# Minibinder variants against a Parcubacteria carbonic anhydrase

The target was a carbonic anhydrase from the Parcubacteria group.

Target sequence: MKTEFKYKNVHSCEAVVLACIDFRFWKETIKFVEEELEIESYDFPKIPGAAKAINECQNEGDVPMKCIGVPCDLHHVARIVIVNHADCGAYGGSAEFKGDLEAEQRFHESELKKAKEKIIAKYPEKEVILAFAKLVDGGESIEFVRVI

Starting binder sequence: GKVYEARELMERIKELVAEYEAKSSDPADAEALAEMFLSGMGQDDDDPDSIRLLLNQISFLEQLVAAAQ

Predicted starting complex, target first:
């Protein structure tokens, strides 16, 4: 299948979306960002663990923080979206929670909040949106939960 | 509009990762970048969403390479 793509010669966008490399969630994350958040232009860095990478990053010049810094400094994004997901291999998968889906969700919500605190320390004026992609319907569907 | 092939985009990503690795003085940081951009390779390649993702990744990786010292 061959699709034509228009080139947009612009150097700013609405947001950066930092999510995990996990192939099971990136298409669904695109739908969440574009349809629920109504964001149409964004940088989309994917890094193992998403919030985990931010939380473990020691220097602002290292890759995880550059994934936020480049969009903020060069593309002038107003919004930073951080997305974690259920059964994330970087965190050891759902097995780390022994079937307790609520414990898994609470853990990832805590991880996302830690990442937000680290980000707003440098970018206090940016809006940070946190989301967790949880498994629902007995594991057959994905639902994105916004984290306050 | 331009037509892209995923295999050509994946080769460009590999070139940019190698360029970053050559510029980086921190092996752990270079390994993190390689994992970020190379671990998803081998997906269903030519559908429009996959091509759009690869183009986004290349654009972003070019910025990271340009910022590398």
């Amino acid at each position: 299948m061959k699709t034509e793509f228009k080139y947009k010669n612009v150097h700013s966008c609405e947001a950066v979306v930092l999510a995990c490399i996990d192939f099971r969630f990136w298409k669904e994350t695109i739908k969440f960002v574009e349809e629920e958040l109504e964001i149409e232009s964004y940088d989309f860095p994917k890094i193992p663990g998403a919030a985990k990478a931010i939380n473990e990053c020691q220097n602002e010049g290292d890759v995880p923080m550059k994934c936020i810094g480049v969009p903020c400094d060069l593309h002038h994004v107003a919004r930073i979206v951080i997305v974690n997901h259920a059964d994330c291999g970087a965190y050891g998968g759902s097995a780390e929670f022994k079937g307790d889906l609520e414990a898994e969700q609470r853990f990832h919500e805590s991880e996302l909040k830690k990442a937000k605190e680290k980000i707003i320390a440098k970018y206090p004026e940016k809006e940070v949106i946190l989301a967790f992609a949880k498994l629902v319907d007995g594991g057959e569907s994905i639902e994105f939960v916004r984290v306050i | 509009g331009k037509v892209y092939e995923a295999r050509e985009l994946m080769e460009r990503i590999k070139e940019l990762v190698a360029e970053y690795e050559a510029k980086s003085s921190d092996p752990a940081d270079a390994e993190a970048l390689a994992e970020m951009f190379l671990s998803g390779m081998g997906q269903d390649d030519d559908d429009p969403d996959s091509i759009r993702l690869l183009l986004n990744q290349i654009s972003f990786l070019e910025q990271l390479v340009a910022a590398a010292q």

All structures and binding outcomes described here were computed, and none was measured.

## Trial 1: D29→Q

Binder D29, in helix 2, lay against target V63 and hydrogen-bonded to its backbone, close to the like charge of target D62. With D29→Q, the design came out behind in the prediction. The variant could not be placed reliably, leaving it unclear why removing an apparent repulsion did not help.

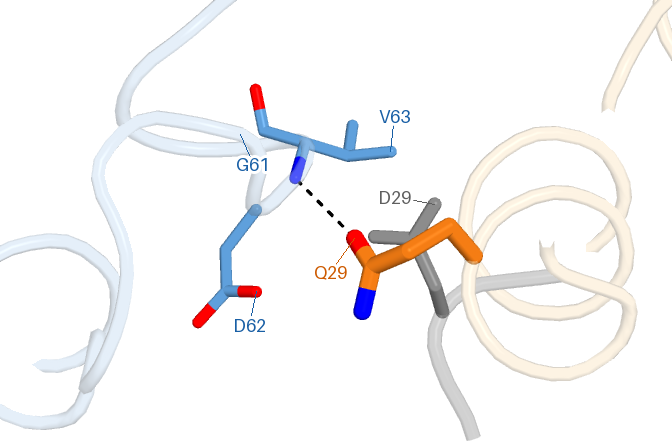
Binder D29→Q beside target G61, D62 and V63, with the old side chain gray, the new one orange and target residues blue. The close-ups each come from a single predicted structure, whose polar contacts are dashed; the discussion ignores those that don't recur across predictions.

## Trial 2: V3→R and A67→D

V3→R changed a binder loop residue that rested on target K2 and E4, while A67→D changed a helix 3 residue with no persistent target contact. The pair ranked lower than the starting design. No dependable binding geometry emerged, and neither mutation could be blamed alone.

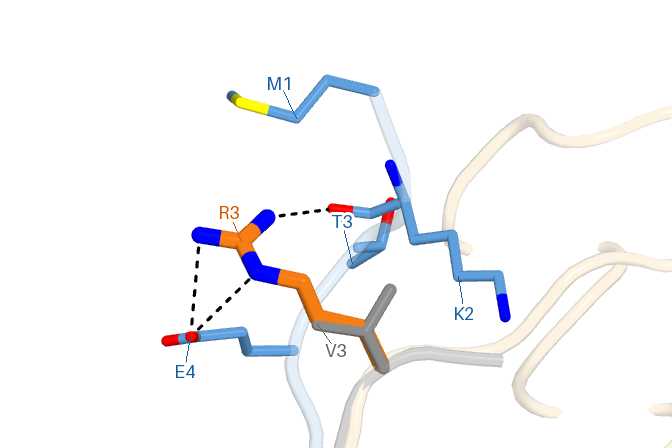
Binder V3→R beside target M1, K2, T3 and E4.

## Trial 3: L53→V

In binder helix 3, L53 nestled against target W26, F44 and K46. L53→V gave a poorer predicted binder than the starting design. Its placement was uncertain, but valine is shorter and less suited to helices, so it may have fitted this aromatic patch less well.

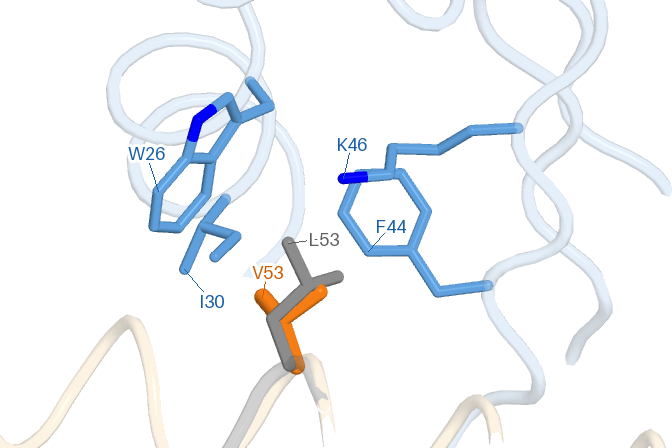
Binder L53→V among target W26, I30, F44 and K46.

## Trial 4: N56→Q and F60→M

N56→Q and F60→M both altered binder helix 3. N56 had hydrogen-bonded to the backbone of target Y42 and F44, and F60 had covered target D43, P45, C67 and P71. The combination fell behind the starting design in the prediction. It yielded no trustworthy complex, and this trial alone could not separate the longer amide from the lost ring.

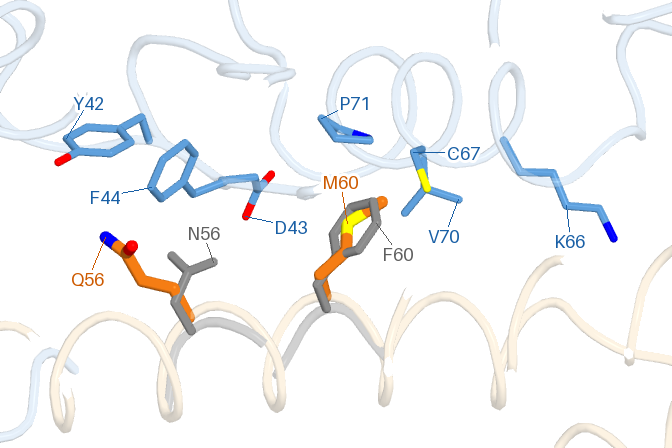
Binder N56→Q and F60→M near target Y42, D43, F44, C67 and P71.

## Trial 5: M36→W

M36→W replaced a methionine in binder helix 2 that touched target P45, K46, I47 and C67. The variant ranked lower, leaving the starting design as the current lead. Its contacts could not be assigned, though a rigid indole may have been too bulky for a space that suited flexible methionine.

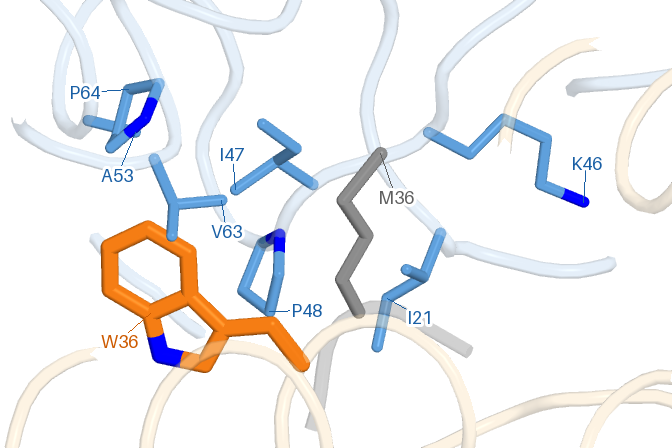
Binder M36→W near target K46, I47, P48 and V63.

## Trial 6: N56→Q

N56→Q, now alone, lengthened the binder amide that bonded to the backbone of target Y42 and F44. This design came out far ahead in the prediction and became the current lead. Q56 only grazed those same residues, so its contacts did not explain the size of the gain. The comparison did implicate F60→M in trial 4, suggesting that the aromatic ring mattered.

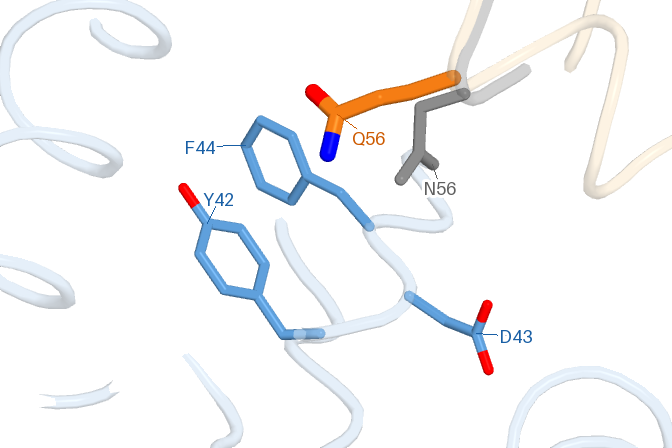
Binder N56→Q beside target Y42, D43 and F44.

## Trial 7: D29→Q

D29→Q was repeated with Q56 in place. Binder D29 still bonded to the backbone of target V63, and touched both that residue and the acidic D62. The variant ranked far lower than the current lead. Again there was no reliable arrangement from which to read a cause.

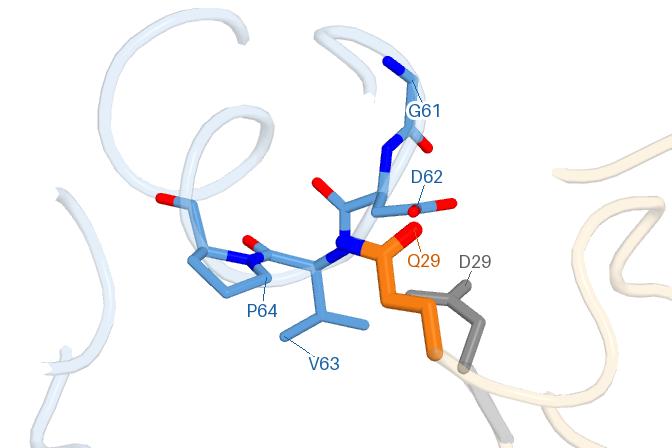
Binder D29→Q, overlaid on the earlier design's pose, near target G61, D62, V63 and P64.

## Trial 8: A32→L

A32→L enlarged a residue in binder helix 2 that had made no lasting contact with the target. The result was a better predicted binder, and the mutation was kept. L32 reached target I47, P48 and P64, while binder M36 traded target P45 for V63. Leucine probably buried nonpolar surface that alanine was too short to cover.

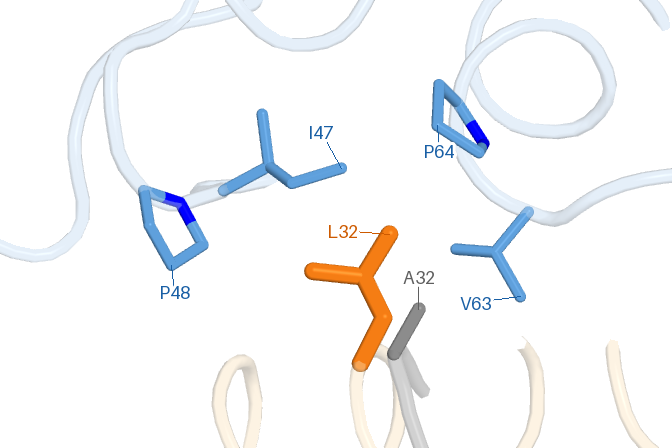
Binder A32→L among target I47, P48, V63 and P64.

## Trial 9: D29→Q

D29→Q was next made in the binder carrying L32 and Q56, where D29 retained its contacts with target D62 and V63. The variant ranked about level with the current lead and was not kept.

Q29 preserved the packing and the backbone hydrogen bond without the like charge. Binder L32 shifted from target I47 to V63, binder Y20 lost target V63, and binder M36 lost target C67. The presence of L32 may have made glutamine tolerable, but charge removal had brought no net benefit in any of these settings.

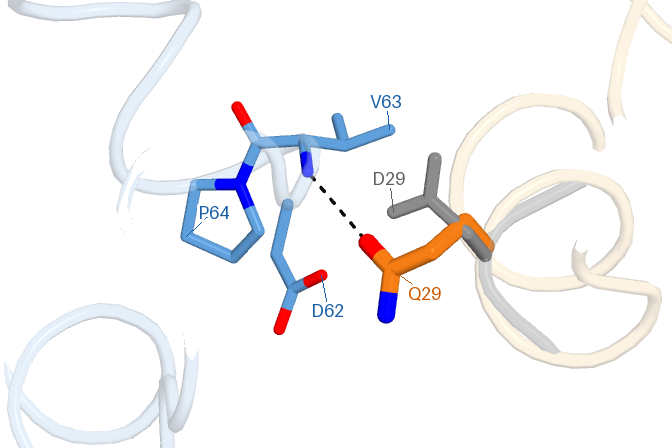
Binder D29→Q beside target D62, V63 and P64.

## Trial 10: M36→W

M36→W was retested where binder M36 lay against target K46, I47, V63 and C67. The prediction put it far behind the current lead. No credible complex was obtained, but a loss both with and without neighbouring L32 supported the inference that tryptophan fitted this site poorly.

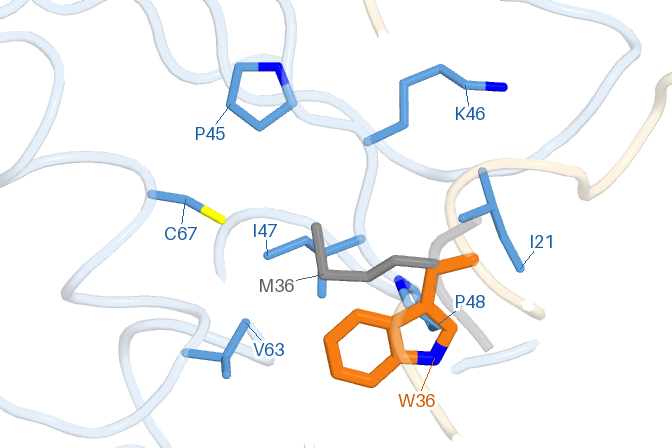
Binder M36→W among target K46, I47, V63 and C67.

## Trial 11: K2→Q and L53→F

K2→Q changed a binder loop residue whose backbone paired with that of target F5, and L53→F changed the leucine resting on target W26 and F44. Together they made a far poorer predicted binder than the current lead.

Q2 kept the backbone bond, and F53 touched target W26, F44 and K46. However, binder E5 lost its salt bridge to target K2, and binder D49 left target W26. The larger ring may have disturbed nearby packing, although neither mutation was tested alone.

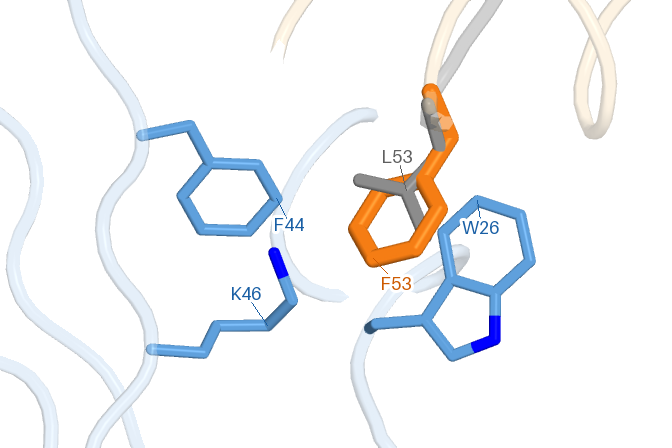
Binder L53→F beside target W26, F44 and K46.

## Trial 12: S39→Q

Binder S39, in a loop, only brushed target I21. S39→Q left the ranking essentially unchanged and was not carried forward. Glutamine found no stable partner, suggesting that this position contributed little.

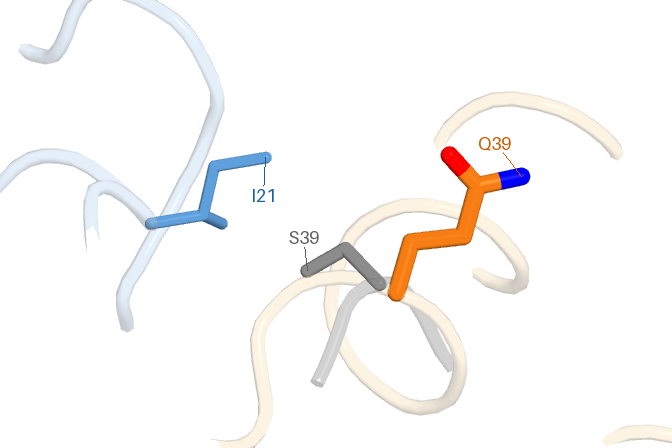
Binder S39→Q near target I21.

## Trial 13: G42→P and A68→E

G42→P altered a binder loop residue without a regular target contact, and A68→E one near the C-terminus that lightly touched target K66. The pair ranked higher and became the current lead.

P42 lay against target W26, and E68 formed a salt bridge with target K66. Binder E35 also gained target I21, while binder L32 exchanged target I47 for V63. Proline can stiffen a loop and pack well on an aromatic face, and glutamate complements lysine, so either or both may have helped.

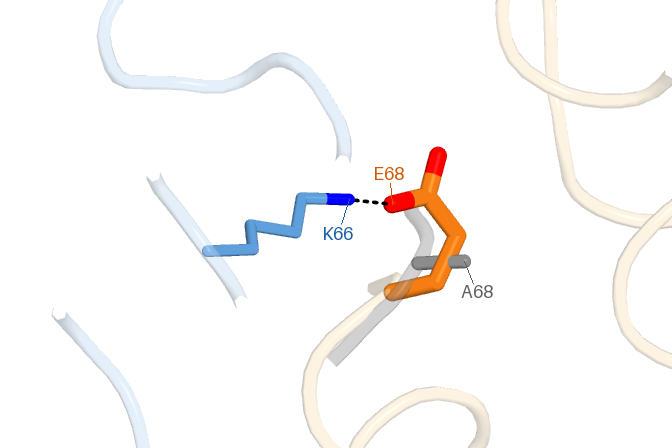
Binder A68→E beside target K66.

## Trial 14: E35→Y and Q57→W

E35→Y replaced a binder helix 2 residue touching target I21 and P48, and Q57→W a helix 3 residue bonded to the backbone of target F44. The design came out behind the current lead in the prediction.

Both new residues kept those contacts, and W57 added target K46. Elsewhere some contacts formed, but binder L32, M36 and Q56 lost their packing with target P48, C67 and F44, respectively. The added bulk may have unsettled the central interface, though the responsible mutation was not isolated.

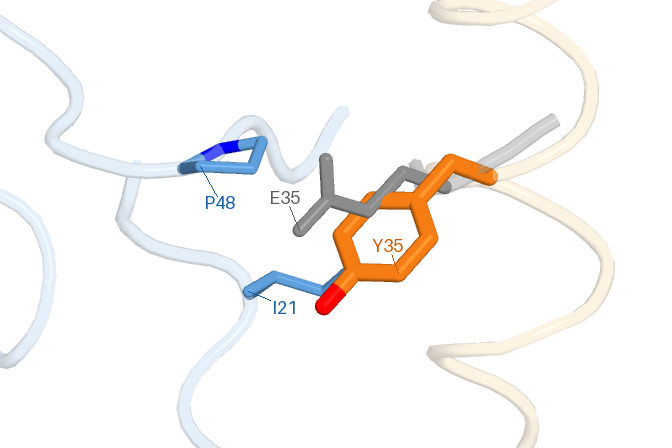
Binder E35→Y beside target I21 and P48.

## Trial 15: G1→M

G1→M added a side chain at the binder's N-terminus, which had skimmed target F5 and K6. Predicted binding was about the same, so the current lead stood. Binder M1 met target E4 while binder I51 lost target F5, possibly an even exchange.

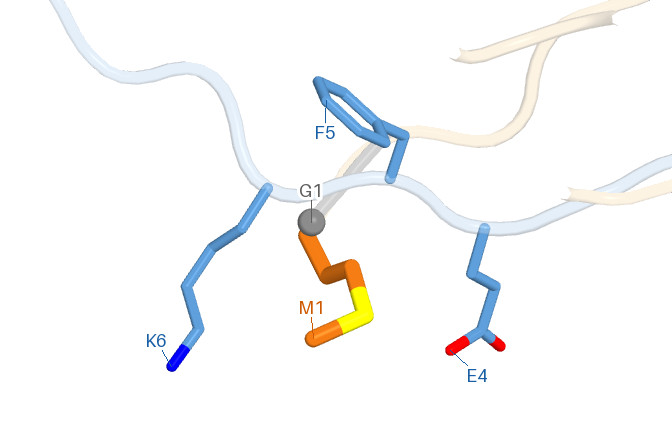
Binder G1→M near target E4, F5 and K6.

## Trial 16: E35→F

E35→F put a phenyl ring where the binder's glutamate lay against target I21 and P48. The variant ranked alongside the current lead and was not adopted. F35 touched the same residues. Binder D47 gained a salt bridge to target K27, among other new contacts, while binder M36 lost target C67. Tolerance of this ring hinted that trial 14 had suffered from W57 or the tyrosine hydroxyl.

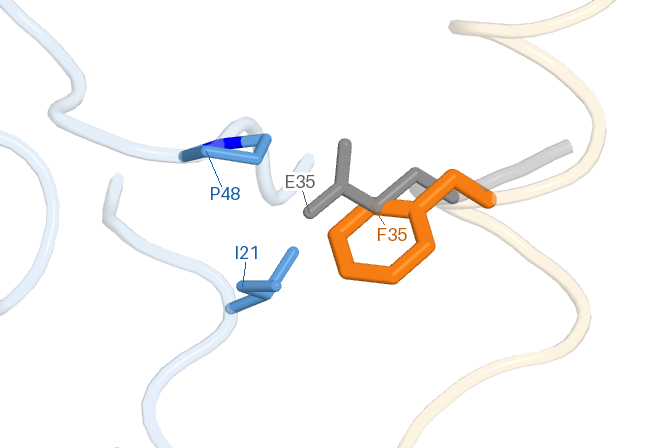
Binder E35→F beside target I21 and P48.

## The resulting design

The best design overall came from trial 13. It carried A32→L, G42→P, N56→Q and A68→E, ranked far higher than the start, and had a confidently predicted interface.

Final binder sequence: GKVYEARELMERIKELVAEYEAKSSDPADAELLAEMFLSGMPQDDDDPDSIRLLLQQISFLEQLVAAEQ

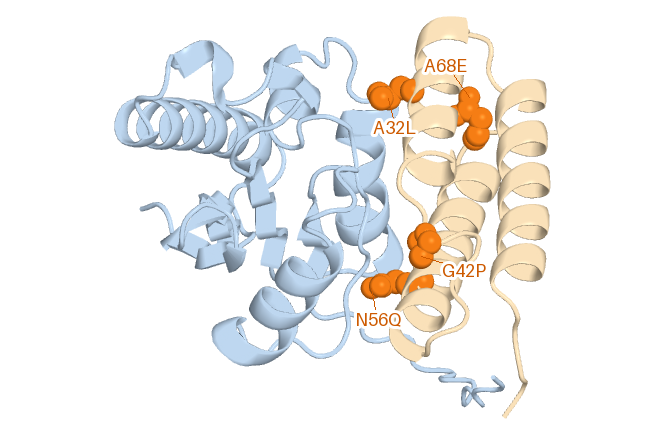
The whole final complex, with the target pale blue, the binder pale orange and side chains that differ from the start as orange spheres.

## What the target wants from a binder

The predictions favored well-fitted nonpolar side chains on binder helices 2 and 3. In helix 2, these were leucine at 32 against target P48, V63 and P64, and flexible methionine at 36 against target I47 and C67. In helix 3, they were leucine at 53 against target W26 and F44, and phenylalanine at 60 over target P45, C67 and P71.

Among polar binder residues, the clearest preference was glutamine at 56, which in the final complex bonded to the backbone of target Y42. Aspartate at 29 matched or outranked glutamine despite nearby target D62. Binder P42 on target W26 and binder E68 opposite target K66 were favored as a pair.

Binder positions 1, 35 and 39 tolerated the single mutations tried, without benefit. The predictions argued against tryptophan at 36, valine at 53 and methionine at 60, and against the combinations R3 with D67, Q2 with F53, and Y35 with W57. Extra bulk was favored where it reached uncovered nonpolar surface, as at 32, and was neutral or unfavorable in variants that enlarged side chains already packed against the target.